Researcher: The target is the tRNA threonylcarbamoyladenosine biosynthesis protein TsaE.

Target sequence: MSTLKIESLDKIHEAAKEFIAGMDDRTVFAFYGPMGAGKTTFIKAICEELGVEDVINSPTFAIINEYRSDTTGELIYHFDFYRINKLSEAEDIGTEDYFYSGALCFIEWPEKIDELLPGDVVDVTISENPDGSRTVEVK

Starting nanobody sequence: QWQLVESGGGLVQAGGSLRLSCTASGFTVSDYDTGWYRQTAGNEREWVAFIFSVGYKRYADSVKGRFTISRDNAKNTVYLQMNSLKPEDTAVYYCAAIDGRTKEFSWGQGTPVTVSS

A model of the two together, with the target as the first chain:
Amino acid sequence: MSTLKIESLDKIHEAAKEFIAGMDDRTVFAFYGPMGAGKTTFIKAICEELGVEDVINSPTFAIINEYRSDTTGELIYHFDFYRINKLSEAEDIGTEDYFYSGALCFIEWPEKIDELLPGDVVDVTISENPDGSRTVEVK
Amino acid sequence: QWQLVESGGGLVQAGGSLRLSCTASGFTVSDYDTGWYRQTAGNEREWVAFIFSVGYKRYADSVKGRFTISRDNAKNTVYLQMNSLKPEDTAVYYCAAIDGRTKEFSWGQGTPVTVSS
């Protein structure tokens, strides 16, 4: 378990580097926190530090967003389950296959698909502090 | 001016080991994302192993469990320890460093590795 801080938006890439330093050999990360906590922005910063070019211009409206690292050539997956209403919607698109593929998976709104998460999923909680900074807890 | 110099390549029997070294000059290796690529004749370079400036490591599936990337900051050097070598590991191995701002690659000259069956 580790904790890091996003002091401000202009320091988000520094926080992303710190998060990456602690990822080790784990690949599936479930991001918890309320809407507006900065989950999407932080995940995009992480992907950029892993070598994904121009993530801001990449489509992020799909449930499963596929990015490619220019550094390693690997595919990285960003999931956003906010809009699903039934677990079967996530099952029908093959969500579990990604979690067991060995690819990096960053998941928003994992509580919508809790039953599909692997047992070794890494729980990441983002919360806003009174001063506007964010605390990121990594289990 | 940035330079990367690879060494440690050679001829080895299948099942054997080699350790490749990549010494940097003109920049501090730990400030950049660095790694190893390899190339066979008639093919594009393929990624082998990478160490990010923060120490996070990634490996190509074909080498996982056999190769280990590491860094010695005092010597400004990145290493690739290659164990359980197979004939398909035969290639010219290149060290690379990536400028995180420009995303430009700086390449070494390459060190050939031949794994005999």

Modeller: Every structure and binding outcome here comes from prediction, and none from measurement.

Researcher: In what direction, if any, would Tyr56Asp in the nanobody's CDR2 move binding?

Modeller: Sharply downward, in the prediction. Tyr56 rests against the target's Ile20, Met23 and Leu50, a hydrophobic patch formed by helical residues. With aspartate, the nanobody has no reliable placement on the target. A short, charged side chain probably cannot cover that patch, and would be costly to bury there. The starting sequence remains the working design.

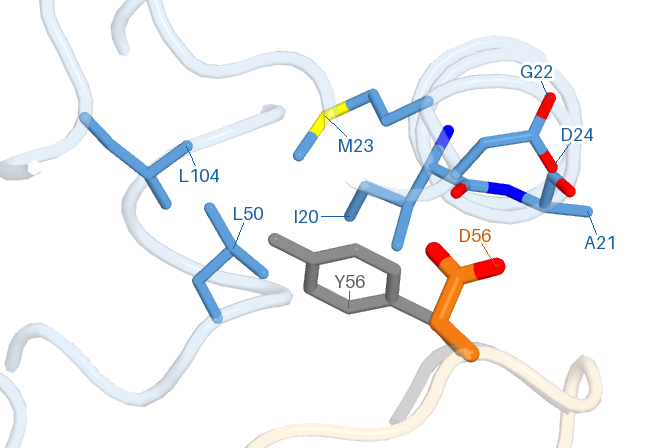
Tyr56Asp is laid onto the earlier design's pose, with the old side chain gray, the new one orange and target residues, including Ile20, Met23 and Leu50, blue. Dashes in these pictures mark polar contacts in a single prediction; the discussion ignores those that don't recur across predictions.

Researcher: Tyr56Phe together with Lys103Arg in CDR3 would impair recognition. True?

Modeller: True, predicted recognition is impaired, and neither is kept. Phenylalanine retains the ring that covers the hydrophobic patch but lacks the hydroxyl. Arginine retains the charge of Lys103, which only grazes the target's Glu48. The variant's binding arrangement is uncertain, and this trial cannot divide the blame between the replacements.

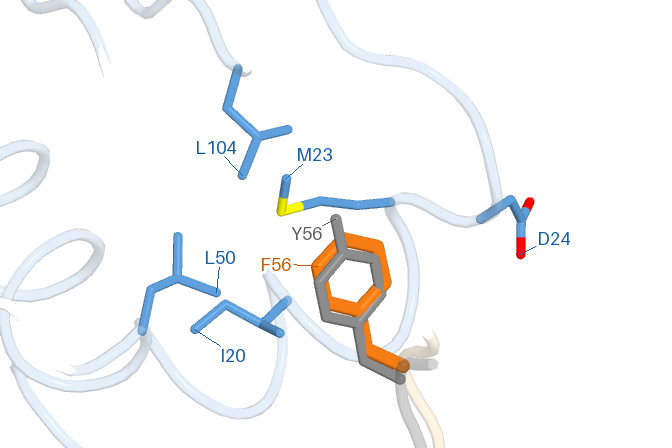
Tyr56Phe is shown with target residues Ile20, Met23, Asp24, Leu50 and Leu104.

Researcher: Should Arg58Ser in CDR2 be considered a gain-of-binding variant?

Modeller: No, it is predicted to lose a great deal of binding, so Arg58 stays. The arginine forms a salt bridge with Glu74 on a target strand. Serine has neither the charge nor the reach for that, which likely explains the loss, though the variant yields no dependable structure to inspect.

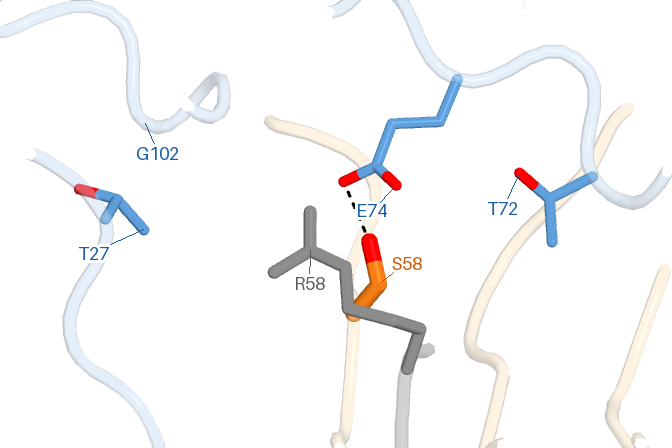
Arg58Ser is shown with target residues Thr27, Thr72, Glu74 and Gly102.

Researcher: What happens to binding if we go with Phe52His in CDR2 and Ile98Trp in CDR3?

Modeller: Predicted binding improves, and both enter the working design. Phe52 touches the target's Leu50 and Thr71, while histidine keeps only Leu50. Ile98 also meets Thr71, and the larger tryptophan extends that contact to Asp70 in the same target loop. The nanobody's Phe105 now settles against Thr71 too. Fuller coverage of this loop may be the benefit, but neither replacement can be credited alone.

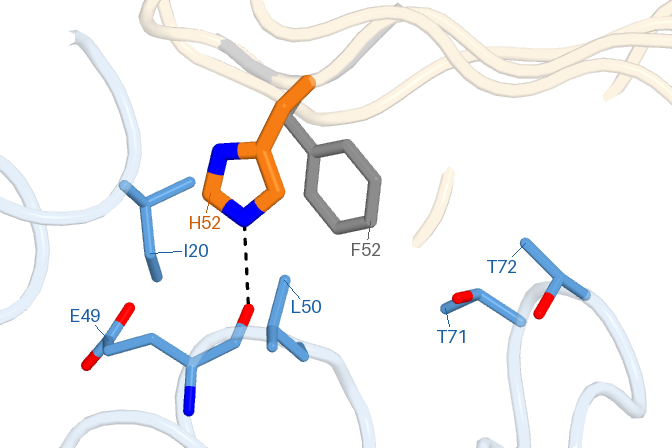
Phe52His is shown with target residues Ile20, Glu49, Leu50, Thr71 and Thr72.

Researcher: Which way, if at all, would Asp33Asn in CDR1 move binding?

Modeller: Far downward, as modelled, so it is dropped. Asp33 makes only marginal contact with the target's Glu49, and the asparagine variant cannot be placed with confidence. Removing a negative charge near a glutamate might look harmless or even helpful, so the contacts do not explain this result.

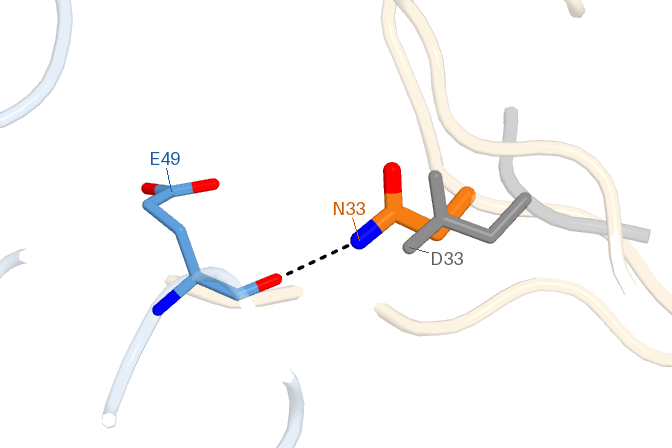
Asp33Asn is shown beside the target's Glu49.

Researcher: Val54Ile in CDR2 would impair recognition. Is that true?

Modeller: Yes, recognition is predicted to suffer badly, and valine stays. Val54 nestles against Lys17, Ile20 and Ala21 on a target helix. Isoleucine adds just one methylene group, yet no trustworthy complex emerges. The fit against the helix may be too close to accept extra bulk.

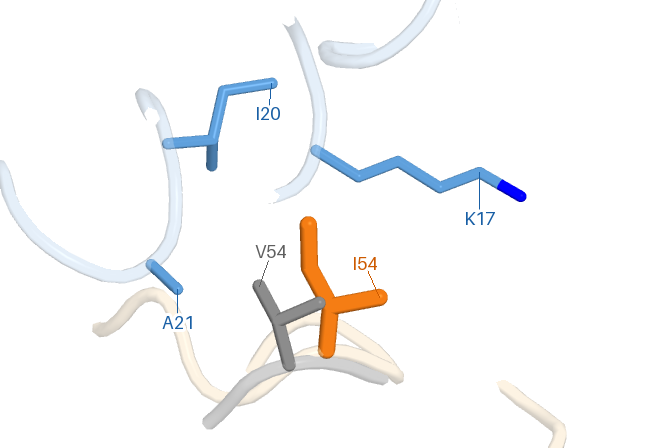
Val54Ile is shown with target residues Lys17, Ile20 and Ala21.

Researcher: Does Phe50Trp in CDR2 count as a gain-of-binding variant?

Modeller: Yes, it gains predicted binding and joins His52 and Trp98 in the working design. Phe50 lies against the target's Thr71 and Thr72. Tryptophan preserves both contacts and adds a hydrogen bond to Thr71. Threonine offers both a methyl group and polar atoms, so an aromatic side chain that can also donate a hydrogen bond plausibly suits this loop better.

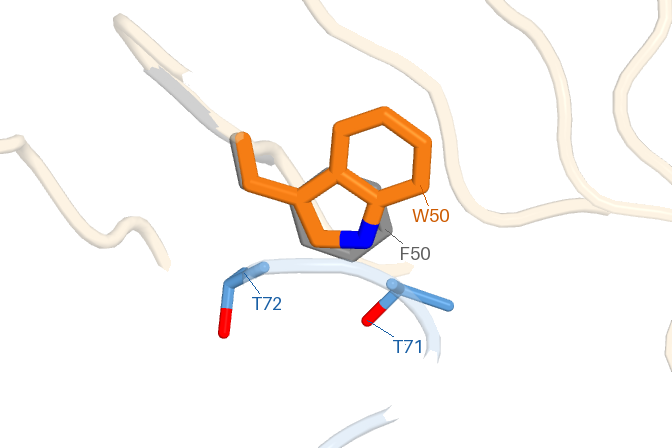
Phe50Trp is shown with target residues Thr71 and Thr72.

Researcher: What happens to binding with Arg58Asn?

Modeller: It is computed to get much weaker, so the working design keeps arginine. The variant has no well-defined position on the target. Asparagine can form hydrogen bonds, but like serine it is short and neutral, and cannot reproduce the salt bridge to the target's Glu74. Polarity alone seems insufficient here.

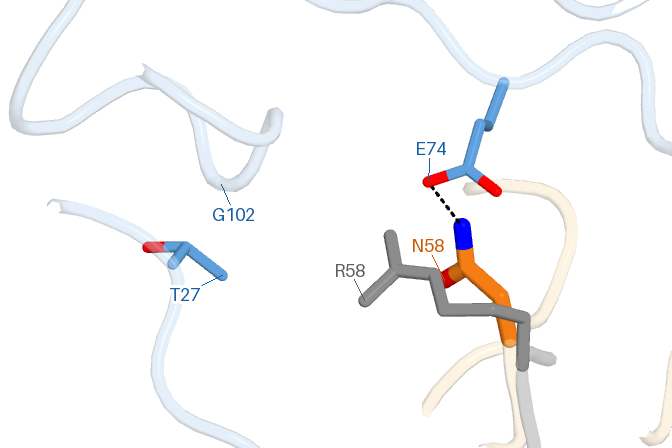
Arg58Asn is shown with target residues Thr27, Glu74 and Gly102.

Researcher: In what direction, if any, would Phe105His in CDR3 shift binding?

Modeller: Steeply downward, by prediction, and Phe105 is retained. Phenylalanine leans on the target's Thr71, whereas histidine makes no consistent target contact. Other nanobody residues shift as well. Trp50 trades its packing against Thr71 for the target's Leu50, and Trp98 loses the target's Asp70. His52 leaves Leu50 and hydrogen bonds to the target's Glu49, including its backbone. Those new bonds do not compensate, which suggests that the nonpolar ring at 105 helps organize the aromatic cluster around Thr71.

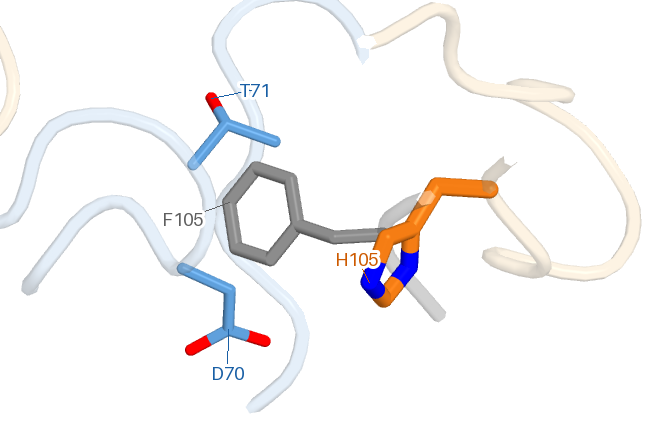
Phe105His is shown with target residues Asp70 and Thr71.

Researcher: Combining Val54Ala with Phe105Tyr would impair recognition. True?

Modeller: True, and the predicted loss is large, so both are discarded. No clear binding arrangement remains. Alanine would offer less surface than valine to the target's Lys17, Ile20 and Ala21, while tyrosine would add a hydroxyl to the ring that meets the target's Thr71. Either replacement, or both, could be responsible.

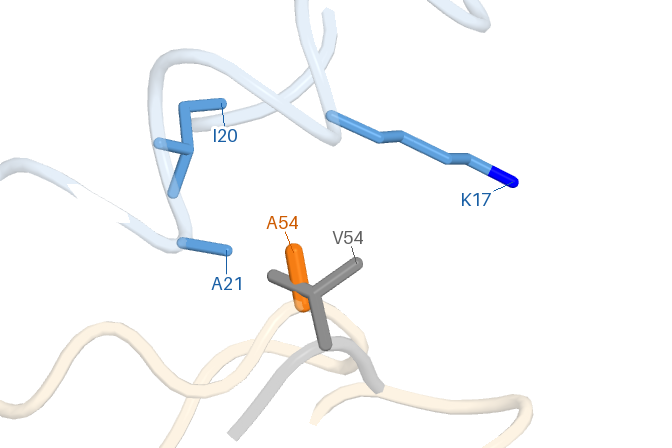
Val54Ala is shown with target residues Lys17, Ile20 and Ala21.

Researcher: With Trp50 now in the nanobody, should Asp33Asn be considered a gain-of-binding variant?

Modeller: No, it again loses heavily in predicted binding and is set aside. As before, the variant's placement is unreliable, and the faint contact between Asp33 and the target's Glu49 offers no explanation. The penalty holds with either phenylalanine or tryptophan at nanobody position 50.

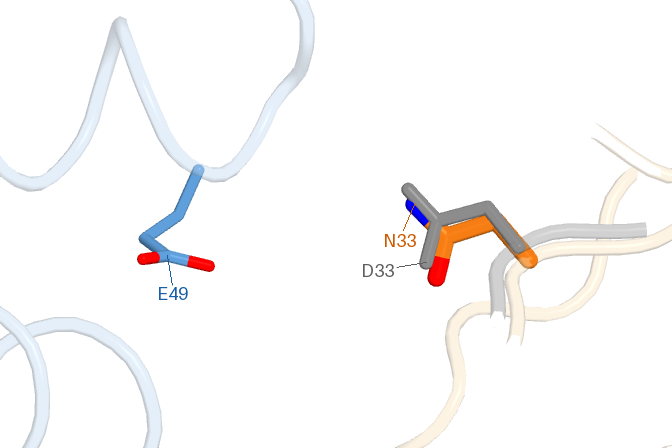
Asp33Asn is shown with the target's Glu49.

Researcher: What happens if we go with Tyr56Phe on its own?

Modeller: Modelled binding gets weaker, so tyrosine stays. Phenylalanine still covers the target's Ile20, Met23 and Leu50, and also touches its Asp24. Meanwhile the nanobody's His52 gives up Leu50 for a hydrogen bond to the backbone of the target's Glu49. This trial isolates the hydroxyl and indicates that it matters. It has no identified hydrogen bond to the target, however, so its contribution may be indirect.

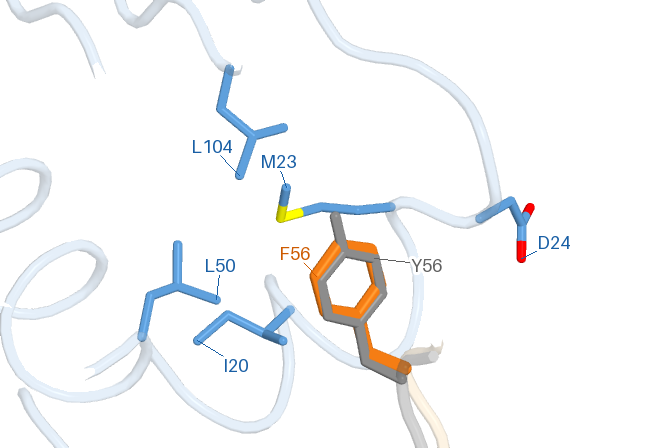
Tyr56Phe is shown among target residues Ile20, Met23, Asp24, Leu50 and Leu104.

Researcher: Which way, if any, would His52Met plus Arg58His move binding?

Modeller: The prediction moves it far downward, and neither is carried forward. In the working design, His52 contacts the target's Leu50 and Arg58 pairs with its Glu74, but the variant's contacts are too uncertain to read. Histidine is shorter than arginine and mostly neutral, so a lost salt bridge would fit the serine and asparagine results. The effect of methionine cannot be separated out.

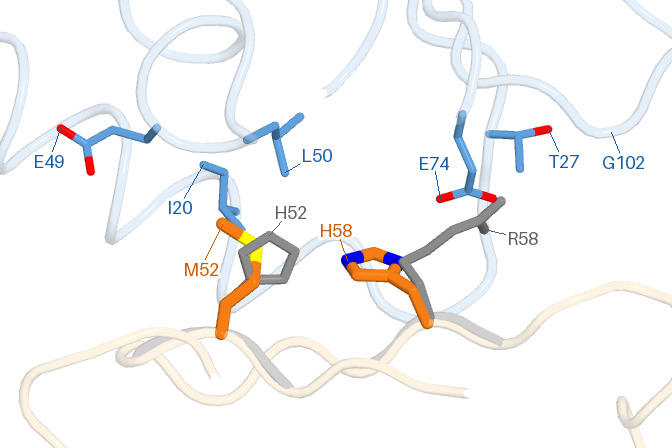
Arg58His and His52Met are laid onto the earlier design's pose, with target residues including Glu49, Leu50, Glu74 and Gly102.

Researcher: His52Trp would impair recognition of the target. True?

Modeller: Not true; recognition is predicted to improve, and Trp52 enters the working design. Tryptophan keeps histidine's contact with the target's Leu50, reaches its Thr72 and hydrogen bonds to the backbone of its Glu49. The nanobody's Arg58 also gains a hydrogen bond to the backbone of the target's Gly102. In the Phe105His and lone Tyr56Phe trials, His52 bonds to Glu49 but lets go of Leu50. The larger indole seems able to hold both, spanning the target's helix and loop.

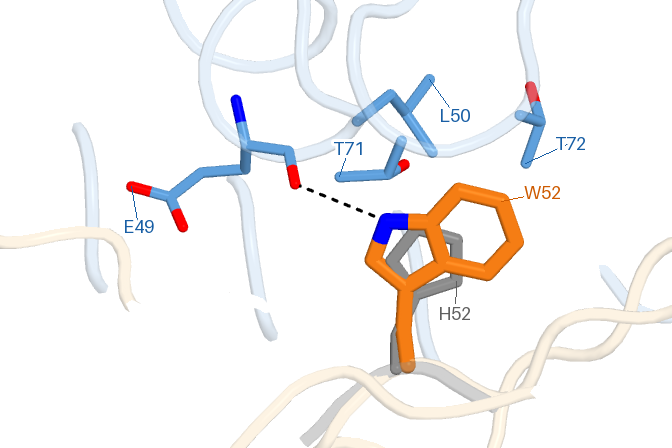
His52Trp is shown with target residues Glu49, Leu50, Thr71 and Thr72.

Researcher: Is Asp33Gly a gain-of-binding variant?

Modeller: No, it loses binding in the prediction, so Asp33 remains. Aspartate brushes the target's Glu49, while glycine has no lasting contact with the target. The hydrogen bond between the nanobody's Trp50 and the target's Thr71 also disappears. Aspartate may help position nearby nanobody side chains, though that bond cannot be the whole story, since Asp33Asn is also unfavorable with Phe50.

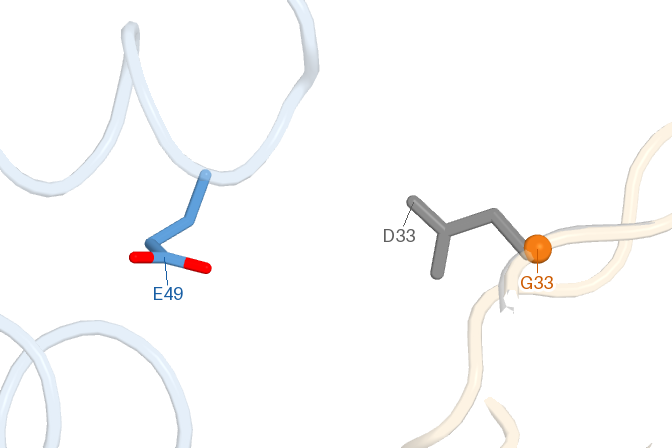
Asp33Gly is shown beside the target's Glu49.

Researcher: What happens to binding if we go with Lys103Asn?

Modeller: Nothing really; predicted binding is roughly unchanged, and the working design keeps lysine. In this design, Lys103 lies against Glu53 in a target loop and forms a salt bridge with it. Asparagine makes a hydrogen bond to the same glutamate. Either that bond is an adequate substitute, or the contact contributes little.

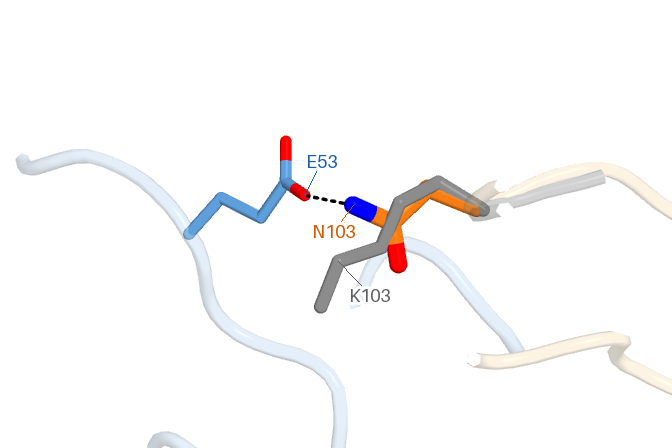
Lys103Asn is shown beside the target's Glu53.

Researcher: Which design comes out best overall?

Modeller: The one carrying Phe50Trp, Phe52Trp and Ile98Trp relative to the start. It is predicted to bind far better than the starting nanobody, and its interface is modelled with confidence.

Its sequence is: QWQLVESGGGLVQAGGSLRLSCTASGFTVSDYDTGWYRQTAGNEREWVAWIWSVGYKRYADSVKGRFTISRDNAKNTVYLQMNSLKPEDTAVYYCAAWDGRTKEFSWGQGTPVTVSS

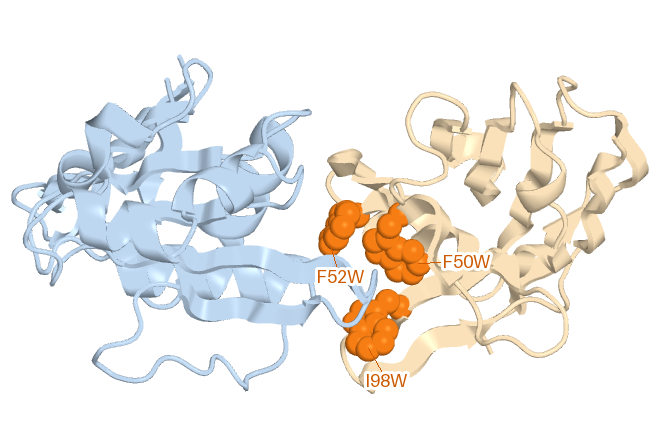
The whole final complex shows the target in pale blue and the nanobody in pale orange, with side chains that differ from the start as orange spheres.

Researcher: What does this target want from a binder?

Modeller: The predictions favor aromatic side chains around the target loop from Asp70 to Thr72. Tryptophans at nanobody positions 50 and 52 each improve predicted binding as single replacements, and each combines packing with a hydrogen bond. The nanobody's Trp98 and Phe105 complete the cluster, although the support for Trp98 comes from a paired replacement. Its framework adds Tyr37, bonded to the backbone of the target's Thr71, and Trp47, against the target's Thr72 and Glu74, but neither is varied here.

Against the target's helices, the predictions favor a compact valine at nanobody position 54 and tyrosine, hydroxyl included, at 56. They also favor the long, positive Arg58 opposite the target's Glu74, and Asp33 despite its minimal contact. Position 103 accepts lysine or asparagine.

They argue against aspartate on the hydrophobic patch, extra bulk at 54, shorter uncharged residues at 58 and histidine at 105. Even replacements that look conservative, such as Val54Ile, Tyr56Phe and Asp33Asn, cost predicted binding on this surface.